Interviewer: The target is an archaeal DUF2190 family protein.

Target sequence: MAATKGDLARSTGIEIRSLAVAAAKTITAGDGVEADASGNVQPGTTTGDVNKGLYIAVETVDNSAGSAGDKTVRVASGNTYVYAEAGATIVVGHSVKLADDATCVPSASAPDTKTLGRYVCHENEDVTPTDAVDGDVIVVRLGL

Starting binder: DIILNILERLARYLVKQRNLELLKQVIIIGRHIFKALAAAGAKDSPEGQAYYNFIKKNRQEYNRLRSQ

Predicted starting complex, target first:
Amino acid sequence: MAATKGDLARSTGIEIRSLAVAAAKTITAGDGVEADASGNVQPGTTTGDVNKGLYIAVETVDNSAGSAGDKTVRVASGNTYVYAEAGATIVVGHSVKLADDATCVPSASAPDTKTLGRYVCHENEDVTPTDAVDGDVIVVRLGL
Amino acid sequence: DIILNILERLARYLVKQRNLELLKQVIIIGRHIFKALAAAGAKDSPEGQAYYNFIKKNRQEYNRLRSQ
């Protein structure tokens, strides 16, 4: 059975928050999200910043016709394990950041403000992970 | 954009055929083009947004099909 992006991948470390969605945005389960200057979340990009907030959405919410805060979205935070999507090759053990299409891509080897979390394994792996390939459904552990 | 038009037609055909393997490859091609546009500072241009929307739409279709 194929994993569903945005679902929790492990039963440990679960931290879910409800955050206001930015005006005119749609948030898709399993995509990265970033907070804007007002603290509302929108689809993640390469400018995502952990100090403002970086997350993975655990549900889909359509605020395309709304003002900021008309809708909220549940997001994974803390050290939560969540299914997401690789947007490039990710070597085992590497940290990830968000790409401009809200997928996970390799981050700098030293943690910085763009570091979303760490690549754990493919959706069906547990013990012996292999490198992710662009387009794979993957397990990400959020946090440094 | 001639390339995007081809990708749109191909993606539509592959969705109808339920060809997940090739649909994924078409999405990846679109992503590589979008990444090149973003690197050139054109992410927010009409062309950049068209590729962004193509990718998002077809990723949704891919995920719908893989869960059936």
């Amino acid at each position: 059975m194929a994993a569903t992006k945005g679902d929790l991948a492990r039963s440990t470390g679960i931290e879910i928050r409800s955050l206001a969605v930015a005006a005119a945005k749609t948030i898709t389960a399993g995509d990265g999200v970033e907070a804007d200057a007002s603290g509302n979340v929108q689809p993640g990009t390469t400018t995502g910043d952990v100090n403002k907030g970086l997350y993975i959405a655990v549900e889909t919410v359509d605020n395309s016709a709304g003002s900021a805060g008309d809708k909220t979205v549940r997001v994974a935070s803390g050290n939560t394990y969540v299914y997401a999507e690789a947007g490039a090759t990710i070597v085992v053990g590497h940290s990830v950041k968000l790409a401009d299409d809200a997928t996970c891509v390799p981050s700098a080897s030293a943690p910085d403000t763009k570091t979303l979390g760490r690549y754990v394994c493919h959706e069906n792996e547990d013990v012996t992970p292999t490198d992710a390939v662009d387009g794979d459904v993957i397990v990400v552990r959020l946090g440094l | 954009d001639i390339i995007l038009n081809i990708l749109e037609r191909l993606a539509r055909y592959l969705v109808k055929q339920r060809n997940l393997e090739l649909l994924k490859q078409v999405i990846i091609i679109g992503r590589h083009i979008f990444k090149a546009l973003a690197a050139a500072g054109a992410k927010d241009s009409p062309e950049g947004q068209a590729y962004y929307n193509f990718i998002k739409k077809n990723r949704q279709e891919y995920n719908r099909l893989r869960s059936q």

Designer: All the structures and binding effects here come from computation rather than measurement.

Interviewer: The first trial changes the binder's phenylalanine 34 to proline. What happens?

Designer: Predicted binding is far weaker. Phe34, in helix 2, rests against the target's Asp100, and with proline the binder has no reliable placement. Proline lacks the backbone NH that a helix uses for hydrogen bonding, so it probably distorts the helix as well as removing the ring.

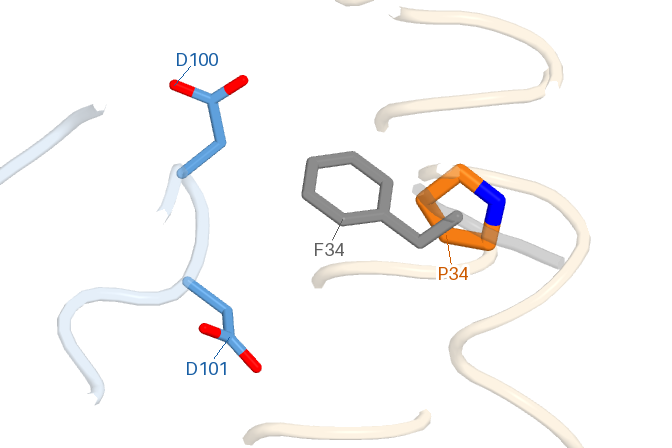
Phenylalanine 34 to proline, overlaid on the parent's pose near target Asp100 and Asp101, with the old side chain gray, the new one orange and target residues blue. These views use one predicted model apiece and draw its polar contacts as dashes; the text counts only contacts that most of the models share.

Interviewer: What about arginine 31 to tyrosine together with arginine 66 to phenylalanine?

Designer: That is a much poorer predicted binder. Arg31, in helix 2, forms salt bridges with the target's Glu85, Asp101 and Asp134, while Arg66, in helix 3, pairs with target Glu123. The variant finds no convincing pose, plausibly because neutral rings cannot replace those charges, though neither substitution can be singled out.

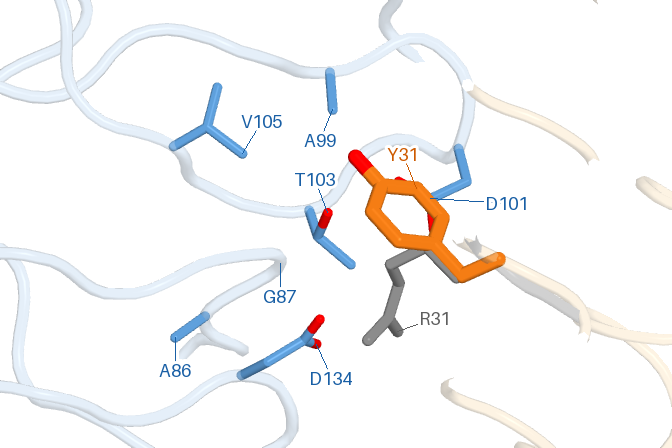
Arginine 31 to tyrosine, overlaid on the parent's pose near target Gly87, Asp101 and Asp134.

Interviewer: And arginine 66 to tyrosine, alone?

Designer: It comes out far behind in the prediction. Besides its salt bridge, Arg66 hydrogen-bonds to the backbone of target Ala3 and lies against target Ala2 and Val137. With tyrosine the binder's position is uncertain, which suggests that a ring and a hydroxyl are no substitute for a long, charged side chain.

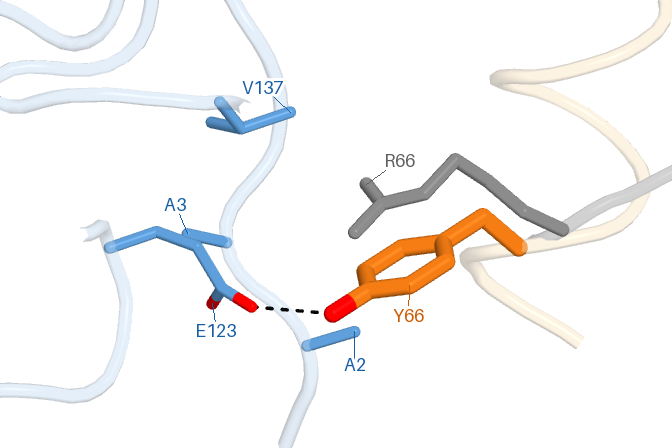
Arginine 66 to tyrosine, with target Ala2, Ala3, Glu123 and Val137.

Interviewer: How does arginine 66 to lysine fare?

Designer: It is predicted to bind worse, though less drastically. Lys66 keeps the salt bridge to target Glu123 but loses the contacts with Ala2, Ala3 and Val137. Charge seems to do only part of the job, with arginine's broad guanidinium group adding hydrogen bonding and packing surface.

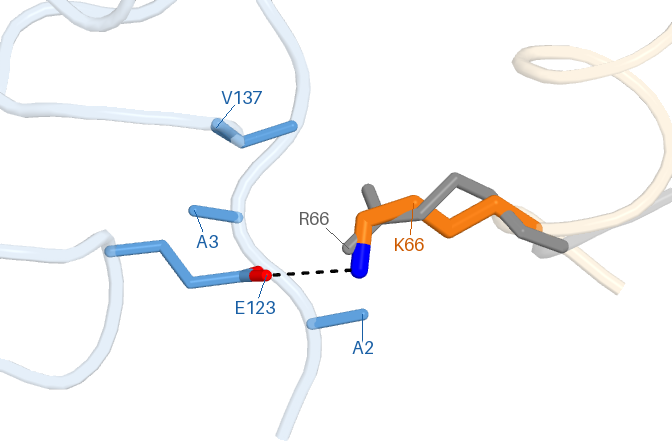
Arginine 66 to lysine, beside target Ala2, Ala3, Glu123 and Val137.

Interviewer: What does lysine 43 to glutamate do?

Designer: It is expected to hurt badly. Lys43 sits in a binder loop and forms a salt bridge with the target's Asp100. Glutamate would bring a negative charge toward that aspartate, and repulsion may be why no dependable pose emerges.

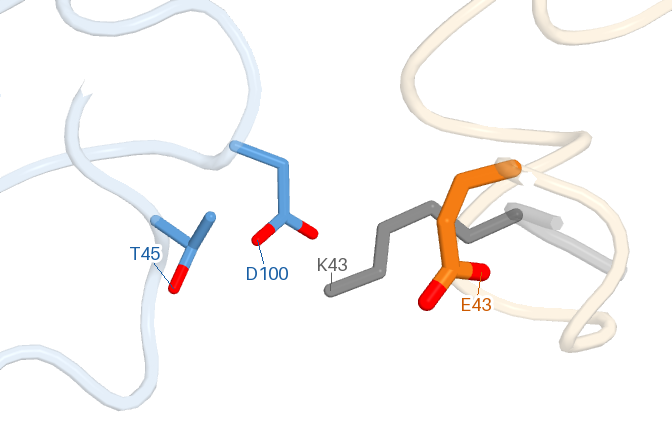
Lysine 43 to glutamate, with target Thr45 and Asp100.

Interviewer: Next is arginine 59 to leucine.

Designer: Predicted binding is much weaker. From helix 3, Arg59 makes salt bridges with target Asp31 and Glu85 and a hydrogen bond to the Asp101 backbone, despite lying near the target's positive Lys5. Leucine's side chain can form none of those bonds, a likely reason the complex becomes ill defined.

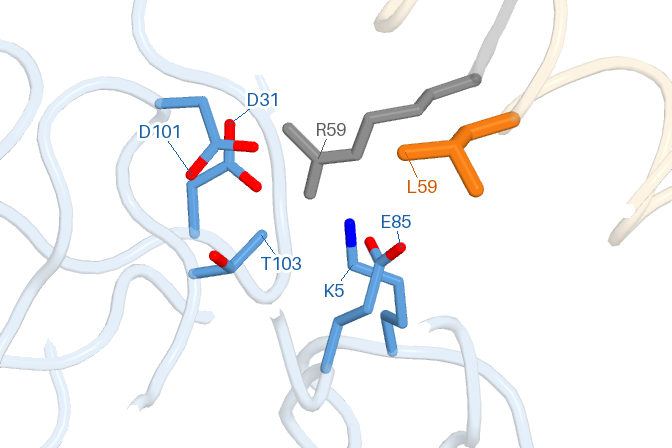
Arginine 59 to leucine, among target Lys5, Asp31, Glu85 and Asp101.

Interviewer: How about lysine 43 to phenylalanine with lysine 56 to tyrosine?

Designer: The pair falls far behind in the prediction. It removes the charge that Lys43 offers target Asp100 and the one that Lys56, in helix 3, offers target Asp31. The variant cannot be placed with confidence, and each substitution's share of the loss is unknown.

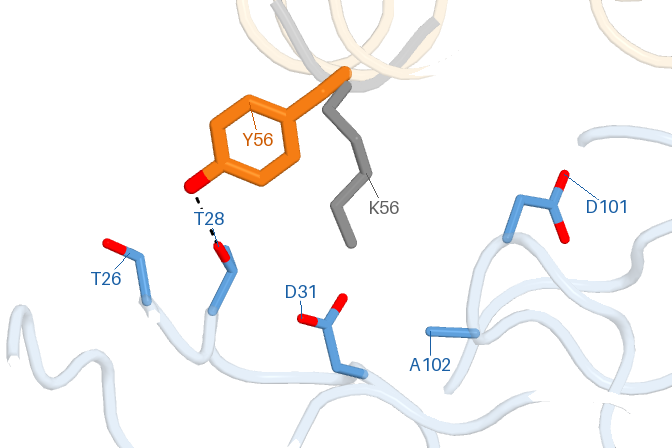
Lysine 56 to tyrosine, with target Thr26, Thr28, Asp31 and Asp101.

Interviewer: And asparagine 63 to arginine with arginine 66 to serine?

Designer: That is predicted to bind far worse. Asn63, in helix 3, only grazes the target's Lys5, so arginine there might meet repulsion, while serine is probably too short to replace Arg66 against target Glu123. Without a trustworthy pose, both explanations remain guesses.

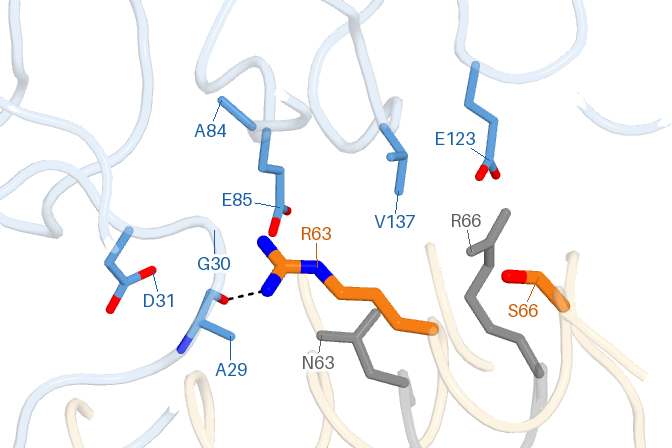
Arginine 66 to serine and asparagine 63 to arginine, with target Asp31, Glu85, Glu123 and Val137.

Interviewer: What comes of asparagine 63 to tryptophan?

Designer: It is a poorer predicted binder, so the starting design is still the parent sequence. Trp63 lies against target Lys5 and Val137, where asparagine made hardly any contact. That added packing does not explain the loss.

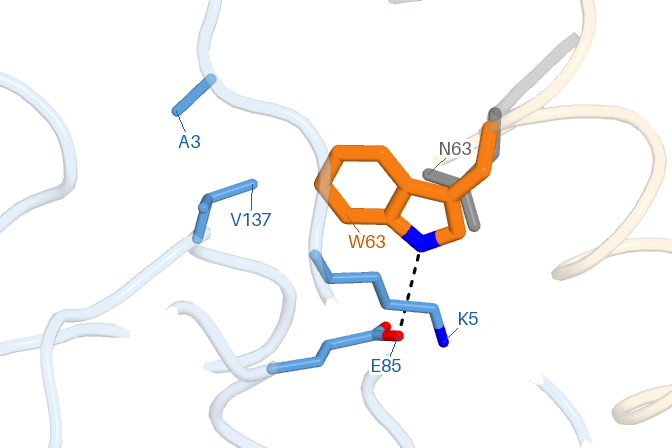
Asparagine 63 to tryptophan, near target Ala3, Lys5, Glu85 and Val137.

Interviewer: What about isoleucine 28 to valine?

Designer: This is expected to help, and Val28 joins the parent sequence. Either side chain reaches from helix 2 to touch the target's Asp134, but with valine the binder's Arg31 and Phe34 gain packing against target Asp101. The smaller residue may let the helix settle more snugly.

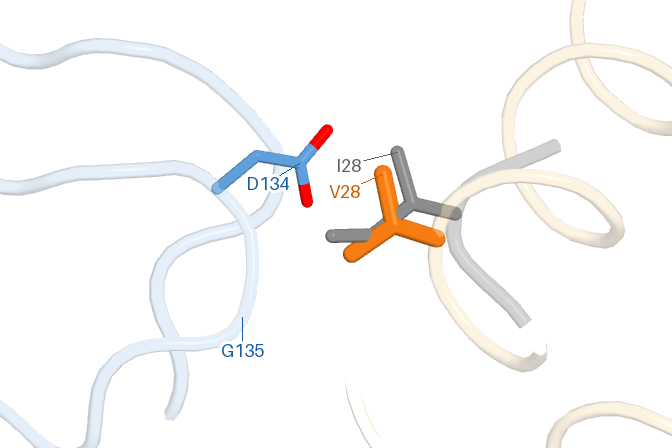
Isoleucine 28 to valine, beside target Asp134 and Gly135.

Interviewer: On that parent sequence, what does phenylalanine 34 to proline do?

Designer: Predicted binding is again far weaker. Phe34 now leans on both Asp100 and Asp101 of the target, and proline leaves no credible pose. Val28 apparently cannot compensate for a likely disruption of helix 2.

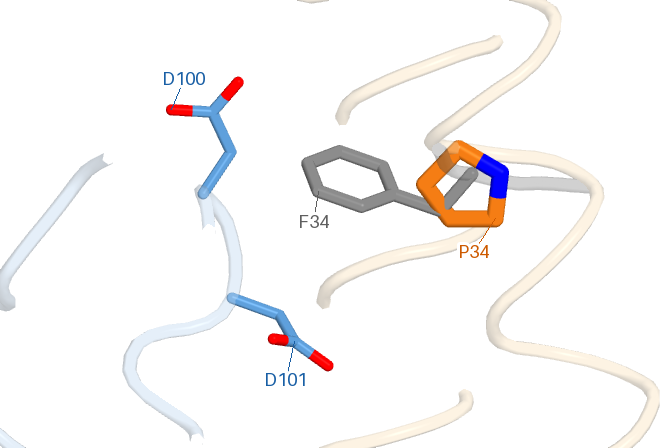
Phenylalanine 34 to proline, superimposed on the parent's pose by target Asp100 and Asp101.

Interviewer: The next trial combines arginine 31 to tyrosine and tyrosine 52 to leucine.

Designer: It comes out far behind in the prediction, and the binder docks differently. In place of Arg31's salt bridges, Tyr31 touches target Glu125 and hydrogen-bonds to Asp126 and the backbone of Thr128. Binder position 52, in helix 3, moves from target Asp101 to Thr130. Arg31 may help hold the original pose, although this trial does not isolate it.

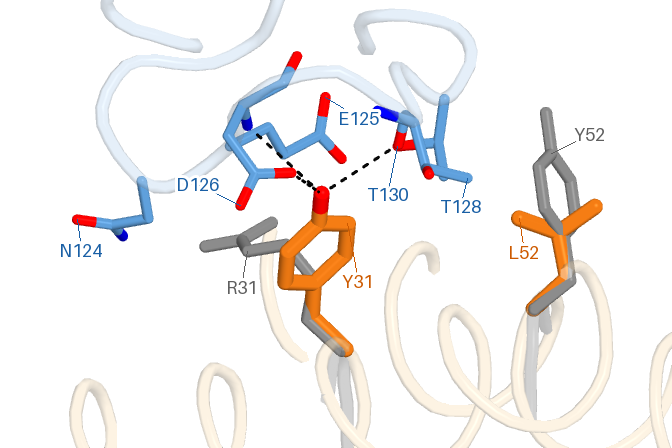
Arginine 31 to tyrosine and tyrosine 52 to leucine, with the old binder laid onto the new pose near target Glu125, Asp126, Thr128 and Thr130.

Interviewer: And phenylalanine 34 to tyrosine with lysine 56 to glycine?

Designer: Together they are expected to hurt greatly, and no clear pose results. Tyrosine adds a hydroxyl to the ring beside target Asp100 and Asp101. Glycine removes Lys56's salt bridge to target Asp31 and its hydrogen bond to the Asp101 backbone, and may loosen helix 3. Either substitution could be responsible.

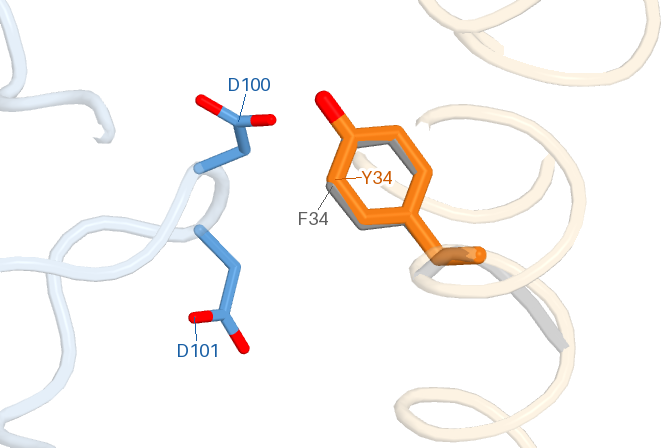
Phenylalanine 34 to tyrosine, overlaid on the parent's pose near target Asp100 and Asp101.

Interviewer: How do phenylalanine 34 to asparagine and arginine 66 to tyrosine fare together?

Designer: They give a much poorer predicted binder with no settled position. The ring against target Asp100 and Asp101 is gone, as is the charge facing target Glu123. Tyr66 alone was very damaging in the starting design, so this says little about Asn34.

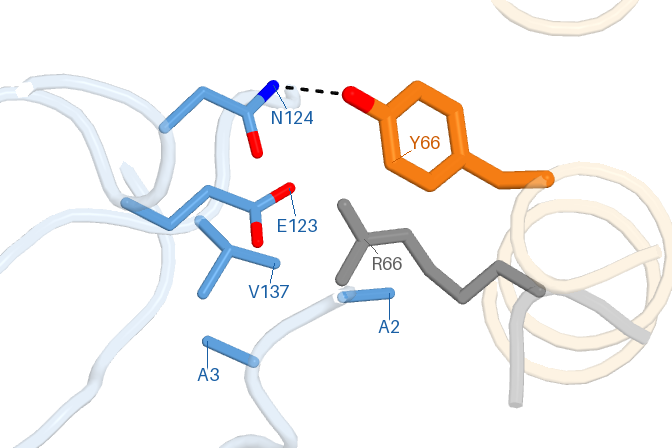
Arginine 66 to tyrosine, near target Ala2, Ala3, Glu123 and Val137.

Interviewer: What happens with lysine 56 to glutamine?

Designer: Predicted binding is stronger, and Gln56 is carried forward with Val28. Lysine's salt bridge to target Asp31 and bond to the Asp101 backbone give way to hydrogen bonds with target Thr28, Asp31 and the backbone of Thr26. An amide both donates and accepts hydrogen bonds, which may suit this polar patch.

Elsewhere, binder Arg31 trades packing against target Gly87 for a bond to its backbone and touches target Thr103, while binder Lys35 meets target Asp101. The binder's Lys43 and Tyr52 lose their packing against target Asp100 and Asp101, respectively, so the effect may not be purely local.

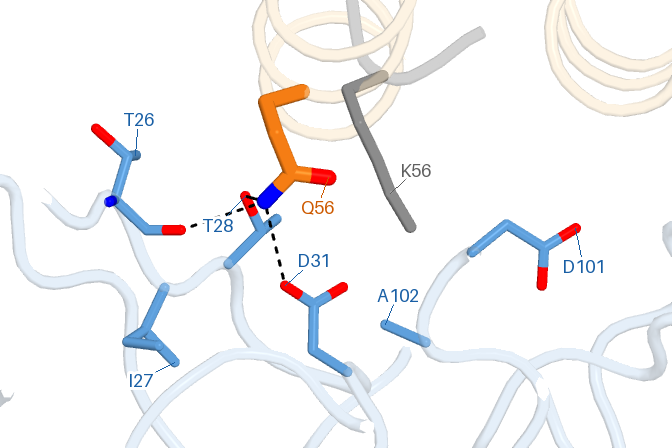
Lysine 56 to glutamine, with target Thr26, Thr28, Asp31 and Asp101.

Interviewer: What about arginine 31 to valine plus phenylalanine 34 to proline?

Designer: That variant is predicted to bind far worse, and its placement is unresolved. Valine cannot pair with the target's Glu85, Asp101 and Asp134, and proline removes the ring next to Asp101. Proline alone was already very costly, so valine's share is unclear.

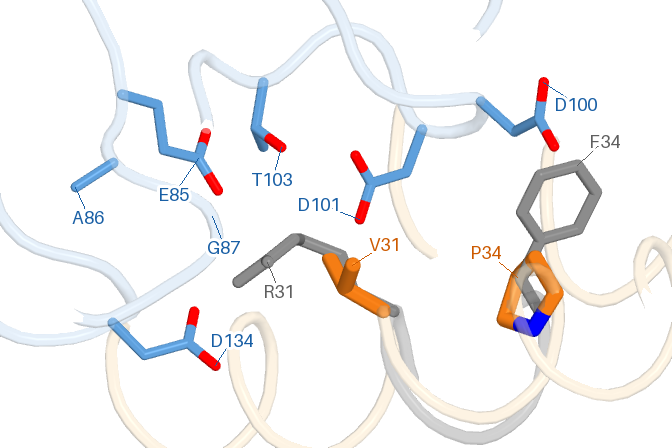
Arginine 31 to valine and phenylalanine 34 to proline, laid onto the parent's pose near target Glu85, Asp100, Asp101 and Asp134.

Interviewer: And tyrosine 52 to isoleucine with arginine 59 to serine?

Designer: Predicted binding is much weaker. Tyr52 touches target Pro43 in this parent, whereas Ile52 touches target Asp101. Ser59 hydrogen-bonds to target Lys5 and Glu85, but arginine's salt bridges to Asp31 and Glu85 and its bond to the Asp101 backbone disappear, and other contacts shift. Losing that charge is a plausible cause, consistent with the leucine trial, though Ile52 may contribute.

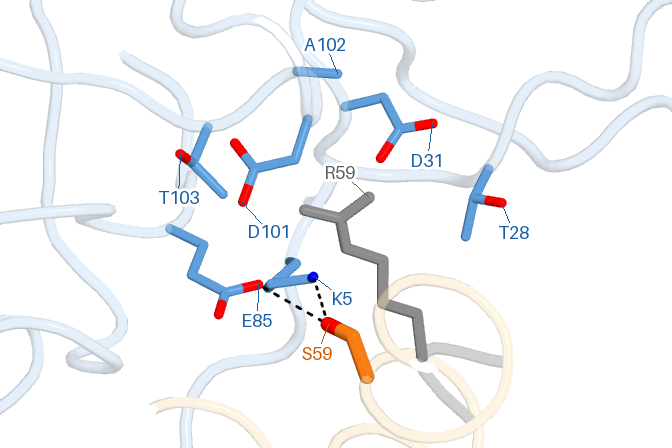
Arginine 59 to serine, among target Lys5, Asp31, Glu85 and Asp101.

Interviewer: What do tyrosine 62 to arginine and asparagine 63 to aspartate do?

Designer: They come out ahead in the prediction, and both are kept. In the parent, both helix 3 residues lie against target Lys5, and Asn63 also touches target Thr4 and bonds to the Ala29 backbone. Now Arg62 hydrogen-bonds to the backbone of target Gly135, and Asp63 forms a salt bridge with Lys5. These gains may outweigh Asp63's closeness to the target's negative Glu85, but neither substitution can take sole credit. Contacts also shift at binder Arg31, Lys43 and Gln56.

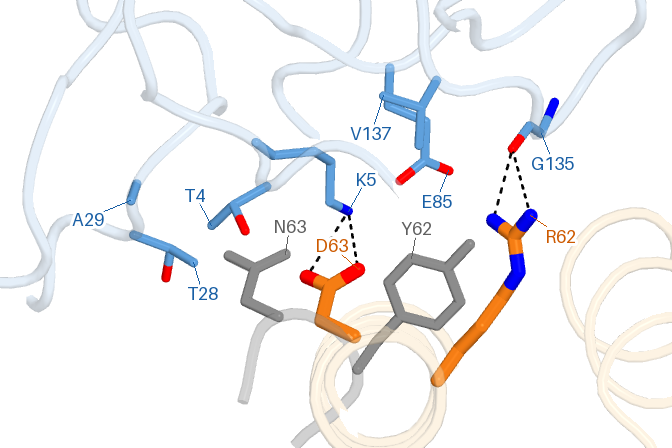
Asparagine 63 to aspartate and tyrosine 62 to arginine, with target Thr4, Lys5, Ala29, Glu85 and Gly135.

Interviewer: Which design is best overall?

Designer: The one carrying Val28, Gln56, Arg62 and Asp63. It is predicted to bind far better than the start, with a confidently modelled interface.

Final binder: DIILNILERLARYLVKQRNLELLKQVIVIGRHIFKALAAAGAKDSPEGQAYYNFIQKNRQERDRLRSQ

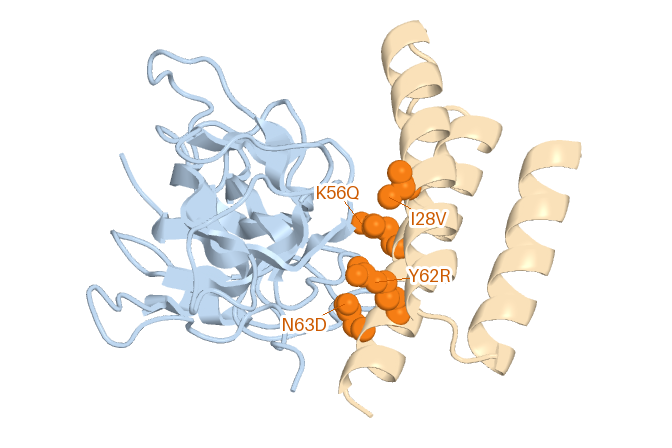
The whole final complex, with the target pale blue, the binder pale orange and side chains that differ from the start as orange spheres.

Interviewer: So what does this target want from a binder?

Designer: The predictions favor positive side chains facing its acidic surface: binder Arg31 against target Glu85, Asp101 and Asp134, Lys43 against Asp100, Arg59 against Asp31 and Glu85, and Arg66 against Glu123, where even lysine falls short. Single substitutions support positions 43, 59 and 66, while the case for 31 rests on contacts and paired changes. The binder's Lys24, His32 and Lys35 add polar contacts, but no trial varies them.

Around those anchors, the predictions favor a small hydrophobic valine at 28 and a neutral, hydrogen-bonding glutamine at 56, which ends up bonded to the backbone of target Asp101. They also favor Arg62 and Asp63 together, reaching the target's Gly135 backbone and Lys5. The binder's aromatic Phe34 and Tyr52 stay against target Asp100 and Asp101.

They argue against proline at 34 in helix 2, a negative charge at 43, bulky tryptophan at 63, and trading the anchoring arginines for uncharged residues.